Client: What surface does this nanobody cover on its target, a DUF982 domain-containing protein from Brucellaceae?

Target: MNSAGLLRLEDSSMAWGKPVDVQLYGTGKYLIVTTTERAAESLLYEWPENSRGQEYQGALQACLADLEGLPNTARSSFIKAAKASCLTIRKSLQ

Starting nanobody: EVQLVESGGGVVQPGGSLRLSCAASGFTFDIDLMYWYRQAAGIERELIASIFPFGASYYVDSVKGRFTISRDNSENTMYLQMNSLRAEDTGLYYCARRTYSSLRYSGSGLKRFDYWGQGTLVTVSS

Here is the predicted structure of the unmutated complex.
């Protein structure tokens, strides 16, 4: 049912149904991301400078598309960027 | 300080082509979304195309397949290639730029700034 141009709950929601917990602030310090706006903030202001390659660029673009109400893969792109940046993602206990 | 200047408008016959340019001067921001809007006489300005920082583009249905938006980051310029022009494409074409600040503001979420050009006129004579 999900097609190009449709927002997927687990991939592209402004409010993400499943949080993403990313170890962005050092060992044991997780950012819990529940919205596209928070994901975009982390990419713009807090993302490691040496990890801003293709996956980062894709995530930022997808998050900005979501904020503009356009088709996107914000959540899944954010996860991909975190993994490419070697940031630990833990399973949310929510 | 930031200025957007559209160019490339003119008079063209139906079925013809035009290429619009939008050049930015002043400081450029690393994270920006760029847009083309058009306004026909007597109606509200409408979004027709957008392009994102890393190249994804979006079009309204009435121009899809006929218009192509692109950007040249080294020249800080956006383009709109318009093919198969129709009388209803006549109007004043504006470029617009939306930037998200790369500077953190205490206590704030994302900060967004909008900039507009003055427009360039496209006339498709029938």
């Amino acid at each position: 049912m999900n097609s190009a141009g449709l927002l997927r709950l687990e991939d592209s929601s402004m409010a993400w149904g499943k949080p993403v917990d990313v170890q962005l602030y050092g060992t044991g310090k997780y950012l819990i991301v529940t919205t596209t706006e928070r994901a975009a903030e982390s990419l713009l202001y807090e993302w490691p400078e040496n990890s801003r390659g293709q996956e980062y660029q894709g995530a930022l673009q997808a998050c900005l598309a979501d904020l503009e109400g356009l088709p996107n893969t914000a959540r899944s792109s954010f996860i991909k960027a975190a993994k490419a940046s070697c940031l630990t993602i833990r399973k949310s206990l929510q | 300080e930031v200025q957007l200047v559209e160019s490339g408008g003119g008079v063209v016959q139906p079925g013809g082509s035009l290429r619009l340019s939008c050049a930015a001067s002043g400081f450029t921001f690393d994270i920006d979304l760029m847009y083309w809007y058009r306004q026909a006489a007597g109606i509200e300005r409408e979004l027709i195309a957008s392009i994102f920082p890393f190249g994804a583009s979006y079009y309204v249905d009435s121009v899809k397949g006929r218009f192509t938006i692109s950007r040249d980051n080294s020249e800080n310029t956006m383009y709109l290639q318009m093919n198969s022009l129709r009388a209803e494409d006549t109007g004043l074409y504006y470029c617009a730029r939306r930037t998200y600040s790369s500077l953190r503001y205490s206590g704030s979420g994302l900060k967004r700034f909008d900039y507009w050009g003055q427009g360039t006129l496209v006339t498709v004579s029938s």

Consultant: It covers a mostly helical face, where the target's Leu44, Leu60, Leu64 and Leu70 lie among polar residues such as Glu37, Glu41, Gln61 and Glu68. All structures and outcomes here are computed, with no experimental confirmation. Numbering is sequential along each chain, rather than by an antibody scheme. Each variant is made from the best design so far, the parent.

Client: In the binder, Ile31 rests on the target's Leu44 and Leu60, and Tyr58 on its Leu70. Would changing isoleucine 31 to tyrosine and tyrosine 58 to histidine hurt its grip?

Consultant: No, the predicted grip improves, and this becomes the parent. Tyr31 keeps both leucine contacts, while His58 only grazes Leu70. The larger side chain at 31 may cover the leucines better, but the two effects are not separated here.

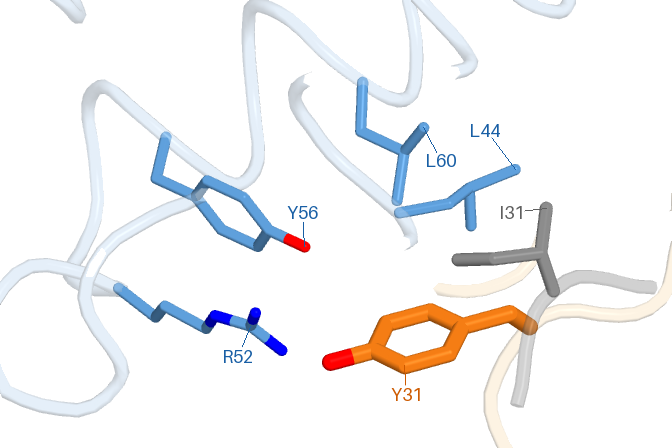
Isoleucine 31 to tyrosine, with the old side chain gray, the new one orange, and target residues Leu44, Arg52, Tyr56 and Leu60 blue. Each close-up shows one of several predicted models, with close polar atoms joined by dashes; the text counts only contacts that most of the models share.

Client: The binder's Phe52 lies against target Gln61, Leu64, Ala65 and Leu70, and its Ala56 brushes Gln61. What is the impact of phenylalanine 52 to tyrosine with alanine 56 to glycine?

Consultant: Predicted binding strength decreases. The binder shifts, Tyr52 loses Leu64 and Leu70, and Gly56 still hardly reaches Gln61. The added hydroxyl may suit this greasy patch poorly, though glycine could also loosen the loop.

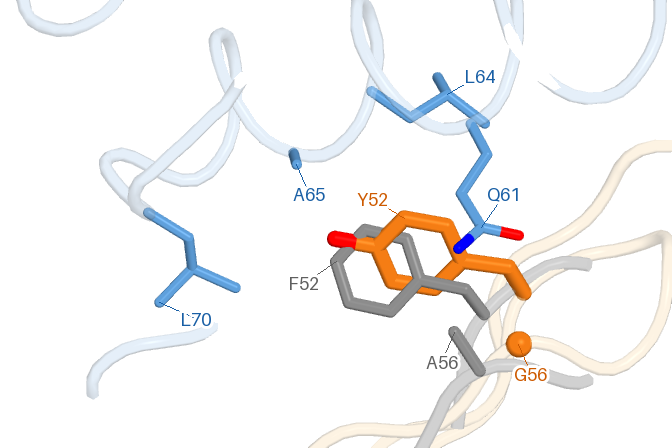
Phenylalanine 52 to tyrosine and alanine 56 to glycine, with target Gln61, Leu64, Ala65 and Leu70.

Client: In the binder's CDR3 loop, Leu110 contacts target Glu37, Ala40 and Glu41, with a backbone hydrogen bond to Glu37; Phe113 has no consistent partner. After leucine 110 to aspartate and phenylalanine 113 to tyrosine, how well does it bind?

Consultant: Probably far less well. The binder can no longer be placed reliably. Aspartate beside two glutamates suggests charge repulsion, although Tyr113 may contribute.

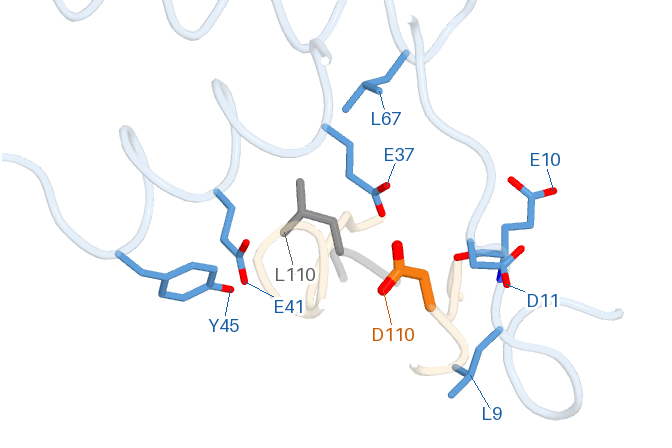
Leucine 110 to aspartate, overlaid on the parent's pose, with target residues including Glu37 and Glu41.

Client: The binder's Leu33 sits against target Leu64 and Glu68. Judge leucine 33 to glutamine: does binding drop?

Consultant: Yes, predicted binding drops sharply, and no dependable arrangement emerges. A polar amide is probably costly to bury where leucine meets a hydrophobic surface.

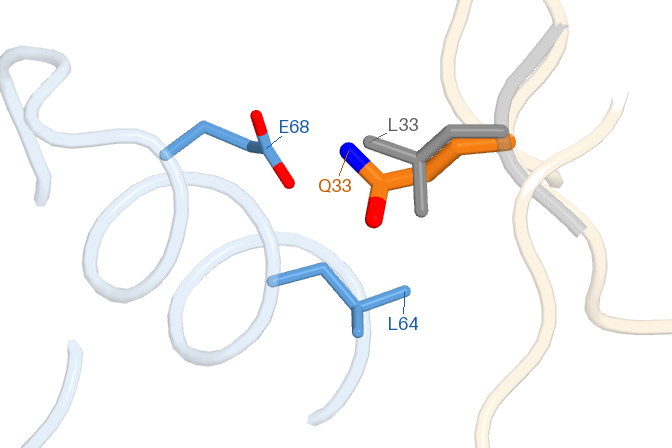
Leucine 33 to glutamine, with target Leu64 and Glu68.

Client: The binder's Tyr100 touches target Leu64, Leu67 and Glu68, with a hydrogen bond to Glu68 and a backbone one to Tyr45. Evaluate tyrosine 100 to phenylalanine: better, worse or equivalent?

Consultant: A worse binder, as modelled. Phe100 retains the leucines and the backbone bond but loses Glu68. Only the hydroxyl is removed, so its bond to that carboxylate appears to matter.

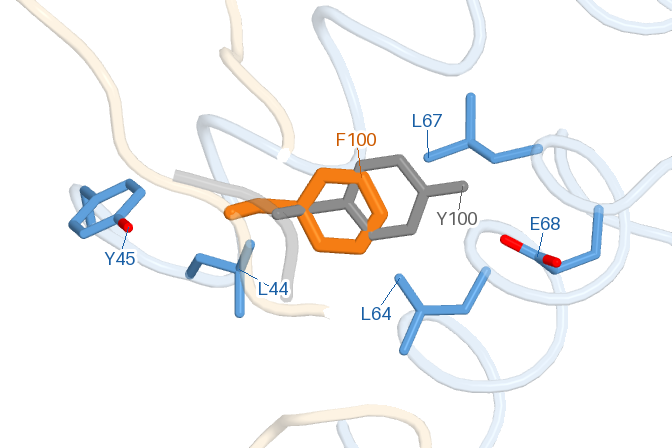
Tyrosine 100 to phenylalanine, with target Tyr45, Leu64, Leu67 and Glu68.

Client: The binder's Tyr115 makes no lasting contact with the target. What would you expect tyrosine 115 to leucine to do to binding, if anything?

Consultant: I would expect it to weaken greatly, with no trustworthy placement of the binder. Contacts do not explain this; perhaps the ring supports the shape of CDR3.

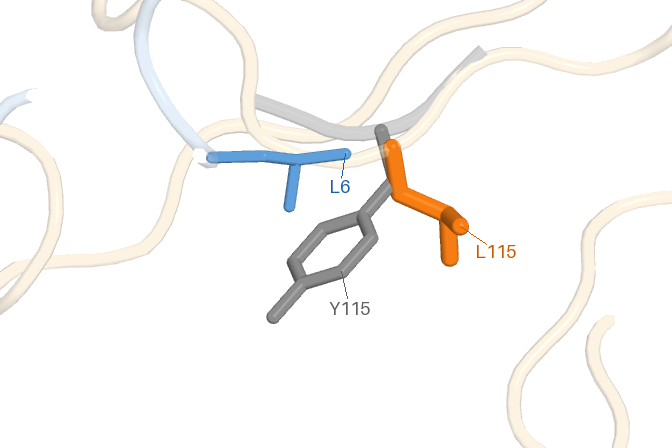
Tyrosine 115 to leucine, overlaid on the parent's pose, with target Leu6.

Client: Gly55, in the binder's CDR2, just reaches target Gln61. Would glycine 55 to leucine hurt the grip?

Consultant: Yes, predicted binding is much weaker, and the binder's position becomes uncertain. The loop may need a backbone shape that glycine adopts easily, or may lack room for leucine.

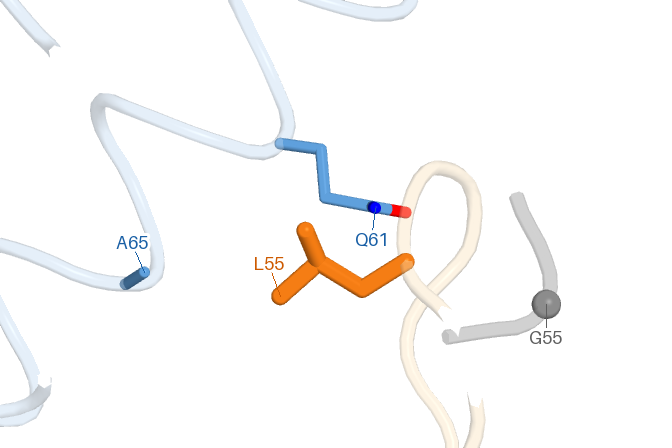
Glycine 55 to leucine, overlaid on the parent's pose, with target Gln61 and Ala65.

Client: The binder's Tyr35 hydrogen-bonds to target Glu68. Identify the impact of tyrosine 35 to lysine.

Consultant: Computed binding strength increases, making this the parent. Lys35 forms a salt bridge with Glu68, and that charge pairing probably drives the gain. Elsewhere, binder Ser106 and Gly107 gain hydrogen bonds to target Glu46 and Glu41 respectively, while binder Leu33 leaves target Leu64.

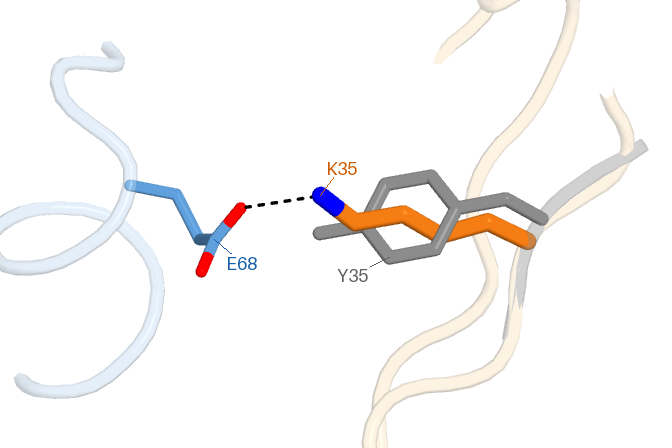
Tyrosine 35 to lysine, with target Glu68.

Client: So Ser106 now bonds to the target's Glu46, while Tyr100 still holds its Leu64, Leu67 and Glu68. After tyrosine 100 to asparagine and serine 106 to tyrosine, how well does the nanobody bind?

Consultant: Far less well, by prediction. The binder moves, Asn100 meets target Leu44 and Tyr45 instead, and Tyr106 finds no stable partner. Binder Ser102 and Gly107 also lose their bonds to target Glu41. Removing two attachment points together probably unsettles CDR3.

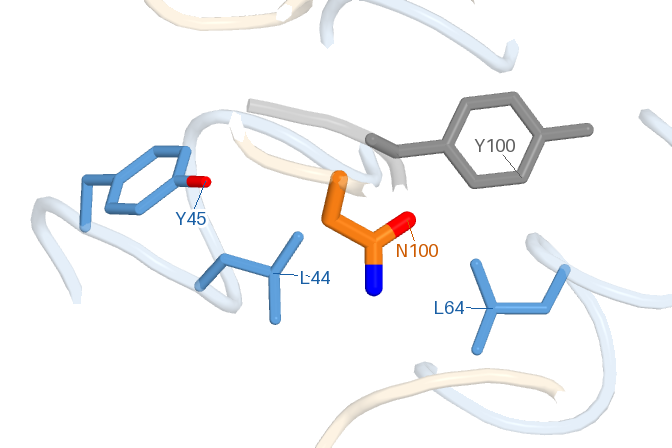
Tyrosine 100 to asparagine, with target Leu44, Tyr45 and Leu64.

Client: The parent's His58 now leans on target Leu70. Judge the reversion, histidine 58 to tyrosine: does binding drop?

Consultant: No, it is predicted to hold steady, and the parent keeps His58. Tyr58 also lies against Leu70, so either ring seems adequate. Binder Leu110 loses target Ala40 at no evident cost.

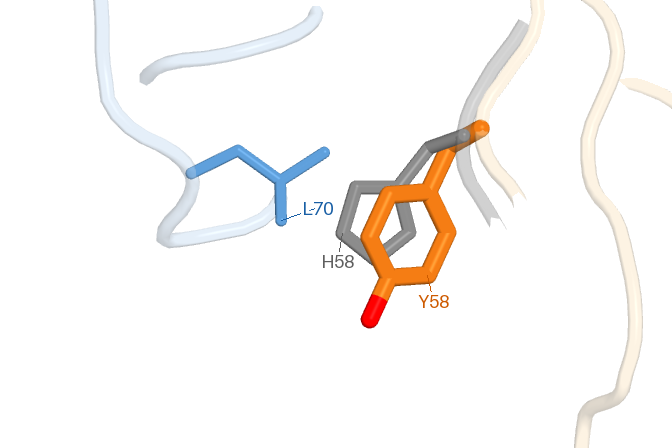
Histidine 58 to tyrosine, with target Leu70.

Client: The binder's Leu33 now contacts only target Glu68. Is leucine 33 to histidine better, worse or equivalent?

Consultant: Worse, in the prediction. His33 still touches Glu68, and binder Pro53 and Phe54 even gain backbone bonds to target Gln61, while Pro53 replaces Phe54 against target Leu60. Those contacts do not explain the decline, but together with the glutamine result it suggests that position 33 prefers a nonpolar side chain.

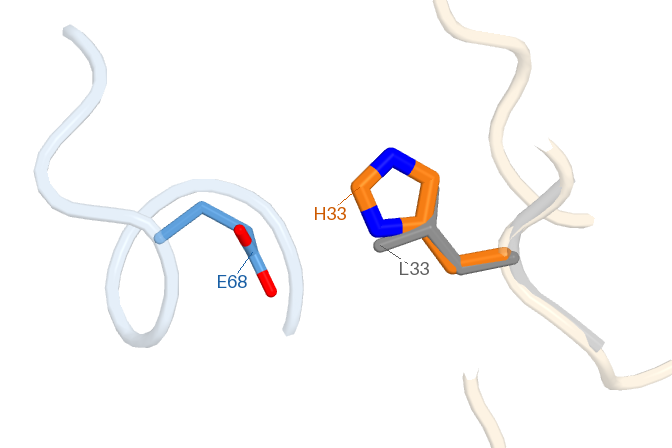
Leucine 33 to histidine, with target Glu68.

Client: The binder's Ala56 rests against target Gln61. What would you expect from alanine 56 to aspartate?

Consultant: Stronger predicted binding, and this variant becomes the parent. Asp56 makes both side-chain and backbone hydrogen bonds with Gln61, and binder Phe54 and Gly55 add backbone bonds to it. The short carboxylate probably accepts a bond from the glutamine's amide and helps the loop settle around it.

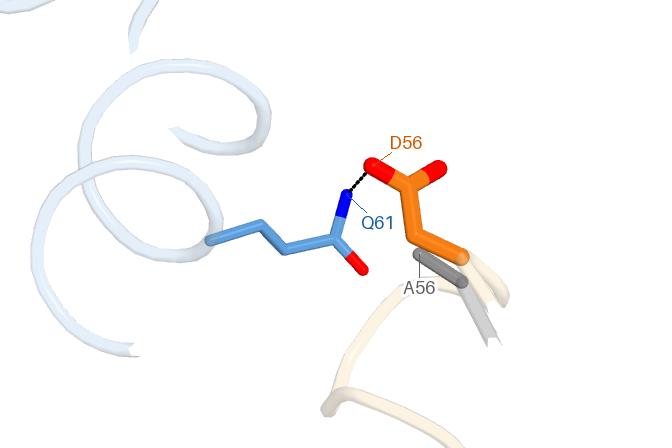
Alanine 56 to aspartate, with target Gln61.

Client: With Asp56 holding the target's Gln61, and Leu110 against its Glu37 and Glu41, would aspartate 56 to threonine plus leucine 110 to asparagine hurt the grip?

Consultant: Yes, modelled binding weakens greatly. The binder is displaced, Thr56 scarcely meets Gln61, and Asn110 only skims target Leu9 and Glu37. Both the CDR2 hydrogen bonds and the CDR3 packing suffer, so neither substitution can be blamed alone.

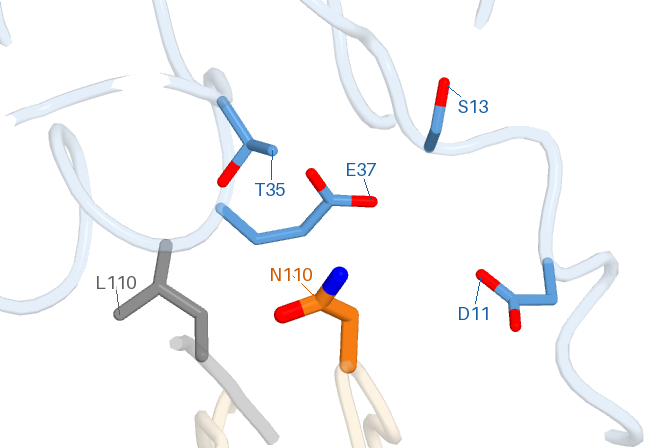
Leucine 110 to asparagine, with target Asp11, Ser13, Thr35 and Glu37.

Client: The parent's Tyr100 covers target Leu64 and Leu67 and bonds to Glu68. What is the impact of tyrosine 100 to asparagine by itself?

Consultant: Predicted binding strength decreases steeply. The binder repositions, and Asn100 trades all three partners for target Leu44. Asparagine is probably too short and polar to span the leucines and reach Glu68. It does heavy damage even with Ser106 intact.

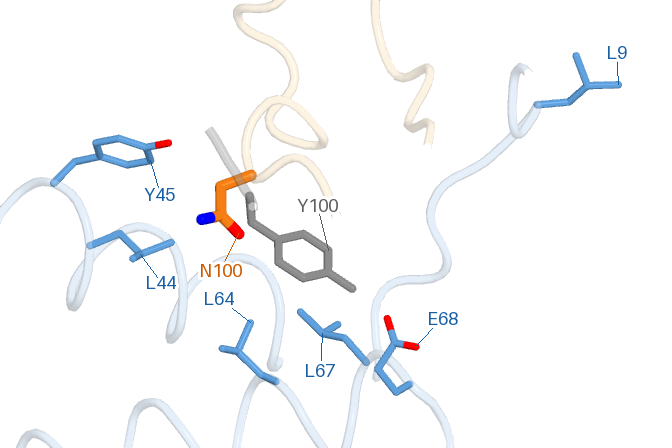
Tyrosine 100 to asparagine, with target residues including Leu44, Leu64, Leu67 and Glu68.

Client: The binder's Phe52 still touches target Gln61, Leu64, Ala65 and Leu70, and its Asp56 bonds to Gln61. After phenylalanine 52 to tyrosine and aspartate 56 to glutamate, how well does it bind?

Consultant: Less well, the prediction suggests. Tyr52 loses Leu70, and Glu56 keeps the backbone bond to Gln61 but lacks the side-chain one. Glutamate may be too long. Tyrosine again accompanies a decline, though neither variant isolates it.

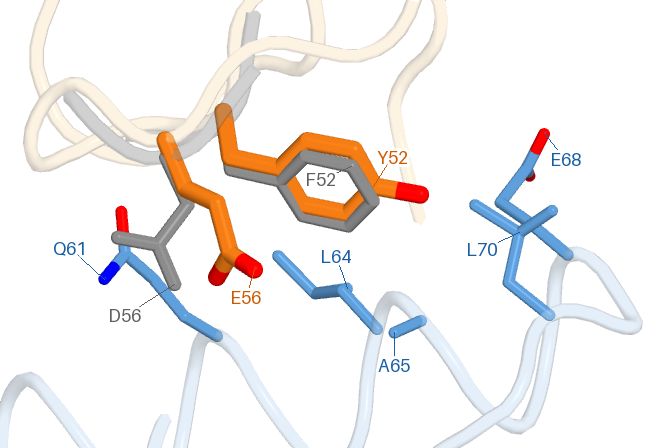
Phenylalanine 52 to tyrosine and aspartate 56 to glutamate, with target Gln61, Leu64, Ala65 and Leu70.

Client: The binder's Tyr31 now lies on target Leu44, Tyr56 and Leu60 and hydrogen-bonds to Arg52; binder Ser101 grazes target Tyr45. Judge tyrosine 31 to threonine with serine 101 to arginine: does binding drop?

Consultant: No, it is expected to stay about level, and the parent is retained. Thr31 keeps only Leu44, Arg101 remains marginal at Tyr45, and binder Ser102 loses its bond to target Glu41. The contacts do not explain why these losses are tolerated.

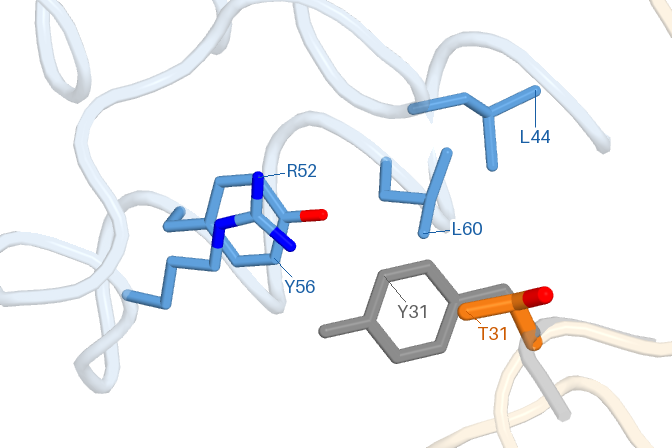
Tyrosine 31 to threonine, with target Leu44, Arg52, Tyr56 and Leu60.

Client: Which design is best overall?

Consultant: The one carrying isoleucine 31 to tyrosine, tyrosine 35 to lysine, alanine 56 to aspartate and tyrosine 58 to histidine. It is predicted to bind far better than the start, with a confidently modelled interface.

Final nanobody: EVQLVESGGGVVQPGGSLRLSCAASGFTFDYDLMKWYRQAAGIERELIASIFPFGDSHYVDSVKGRFTISRDNSENTMYLQMNSLRAEDTGLYYCARRTYSSLRYSGSGLKRFDYWGQGTLVTVSS

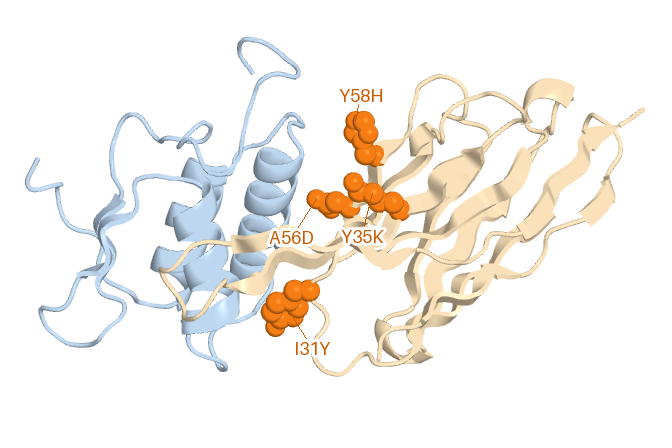
The whole final complex, with the target pale blue, the binder pale orange and side chains that differ from the start as orange spheres.

Client: What does this target want from a binder?

Consultant: The predictions favor hydrophobic cover for its leucines and well-matched partners for its Glu68 and Gln61. Glu68 takes salt bridges from binder Lys35 and Arg98 and a hydrogen bond from Tyr100, whose ring also covers target Leu64 and Leu67. Gln61 suits a short acceptor, binder Asp56, supported by backbone bonds from Phe54 and Gly55. The binder does best with nonpolar Leu33 and, judging only from paired substitutions, Phe52 and Leu110. Its position 58 accepts histidine or tyrosine, and the need for a ring at 31 is uncertain.

The predictions argue against polar replacements at binder position 33, bulk at 55, losing the hydroxyl or ring at 100, and probably negative charge facing target Glu37 and Glu41. They also favor keeping binder Tyr115, since a residue with no regular target contact is not necessarily free to change.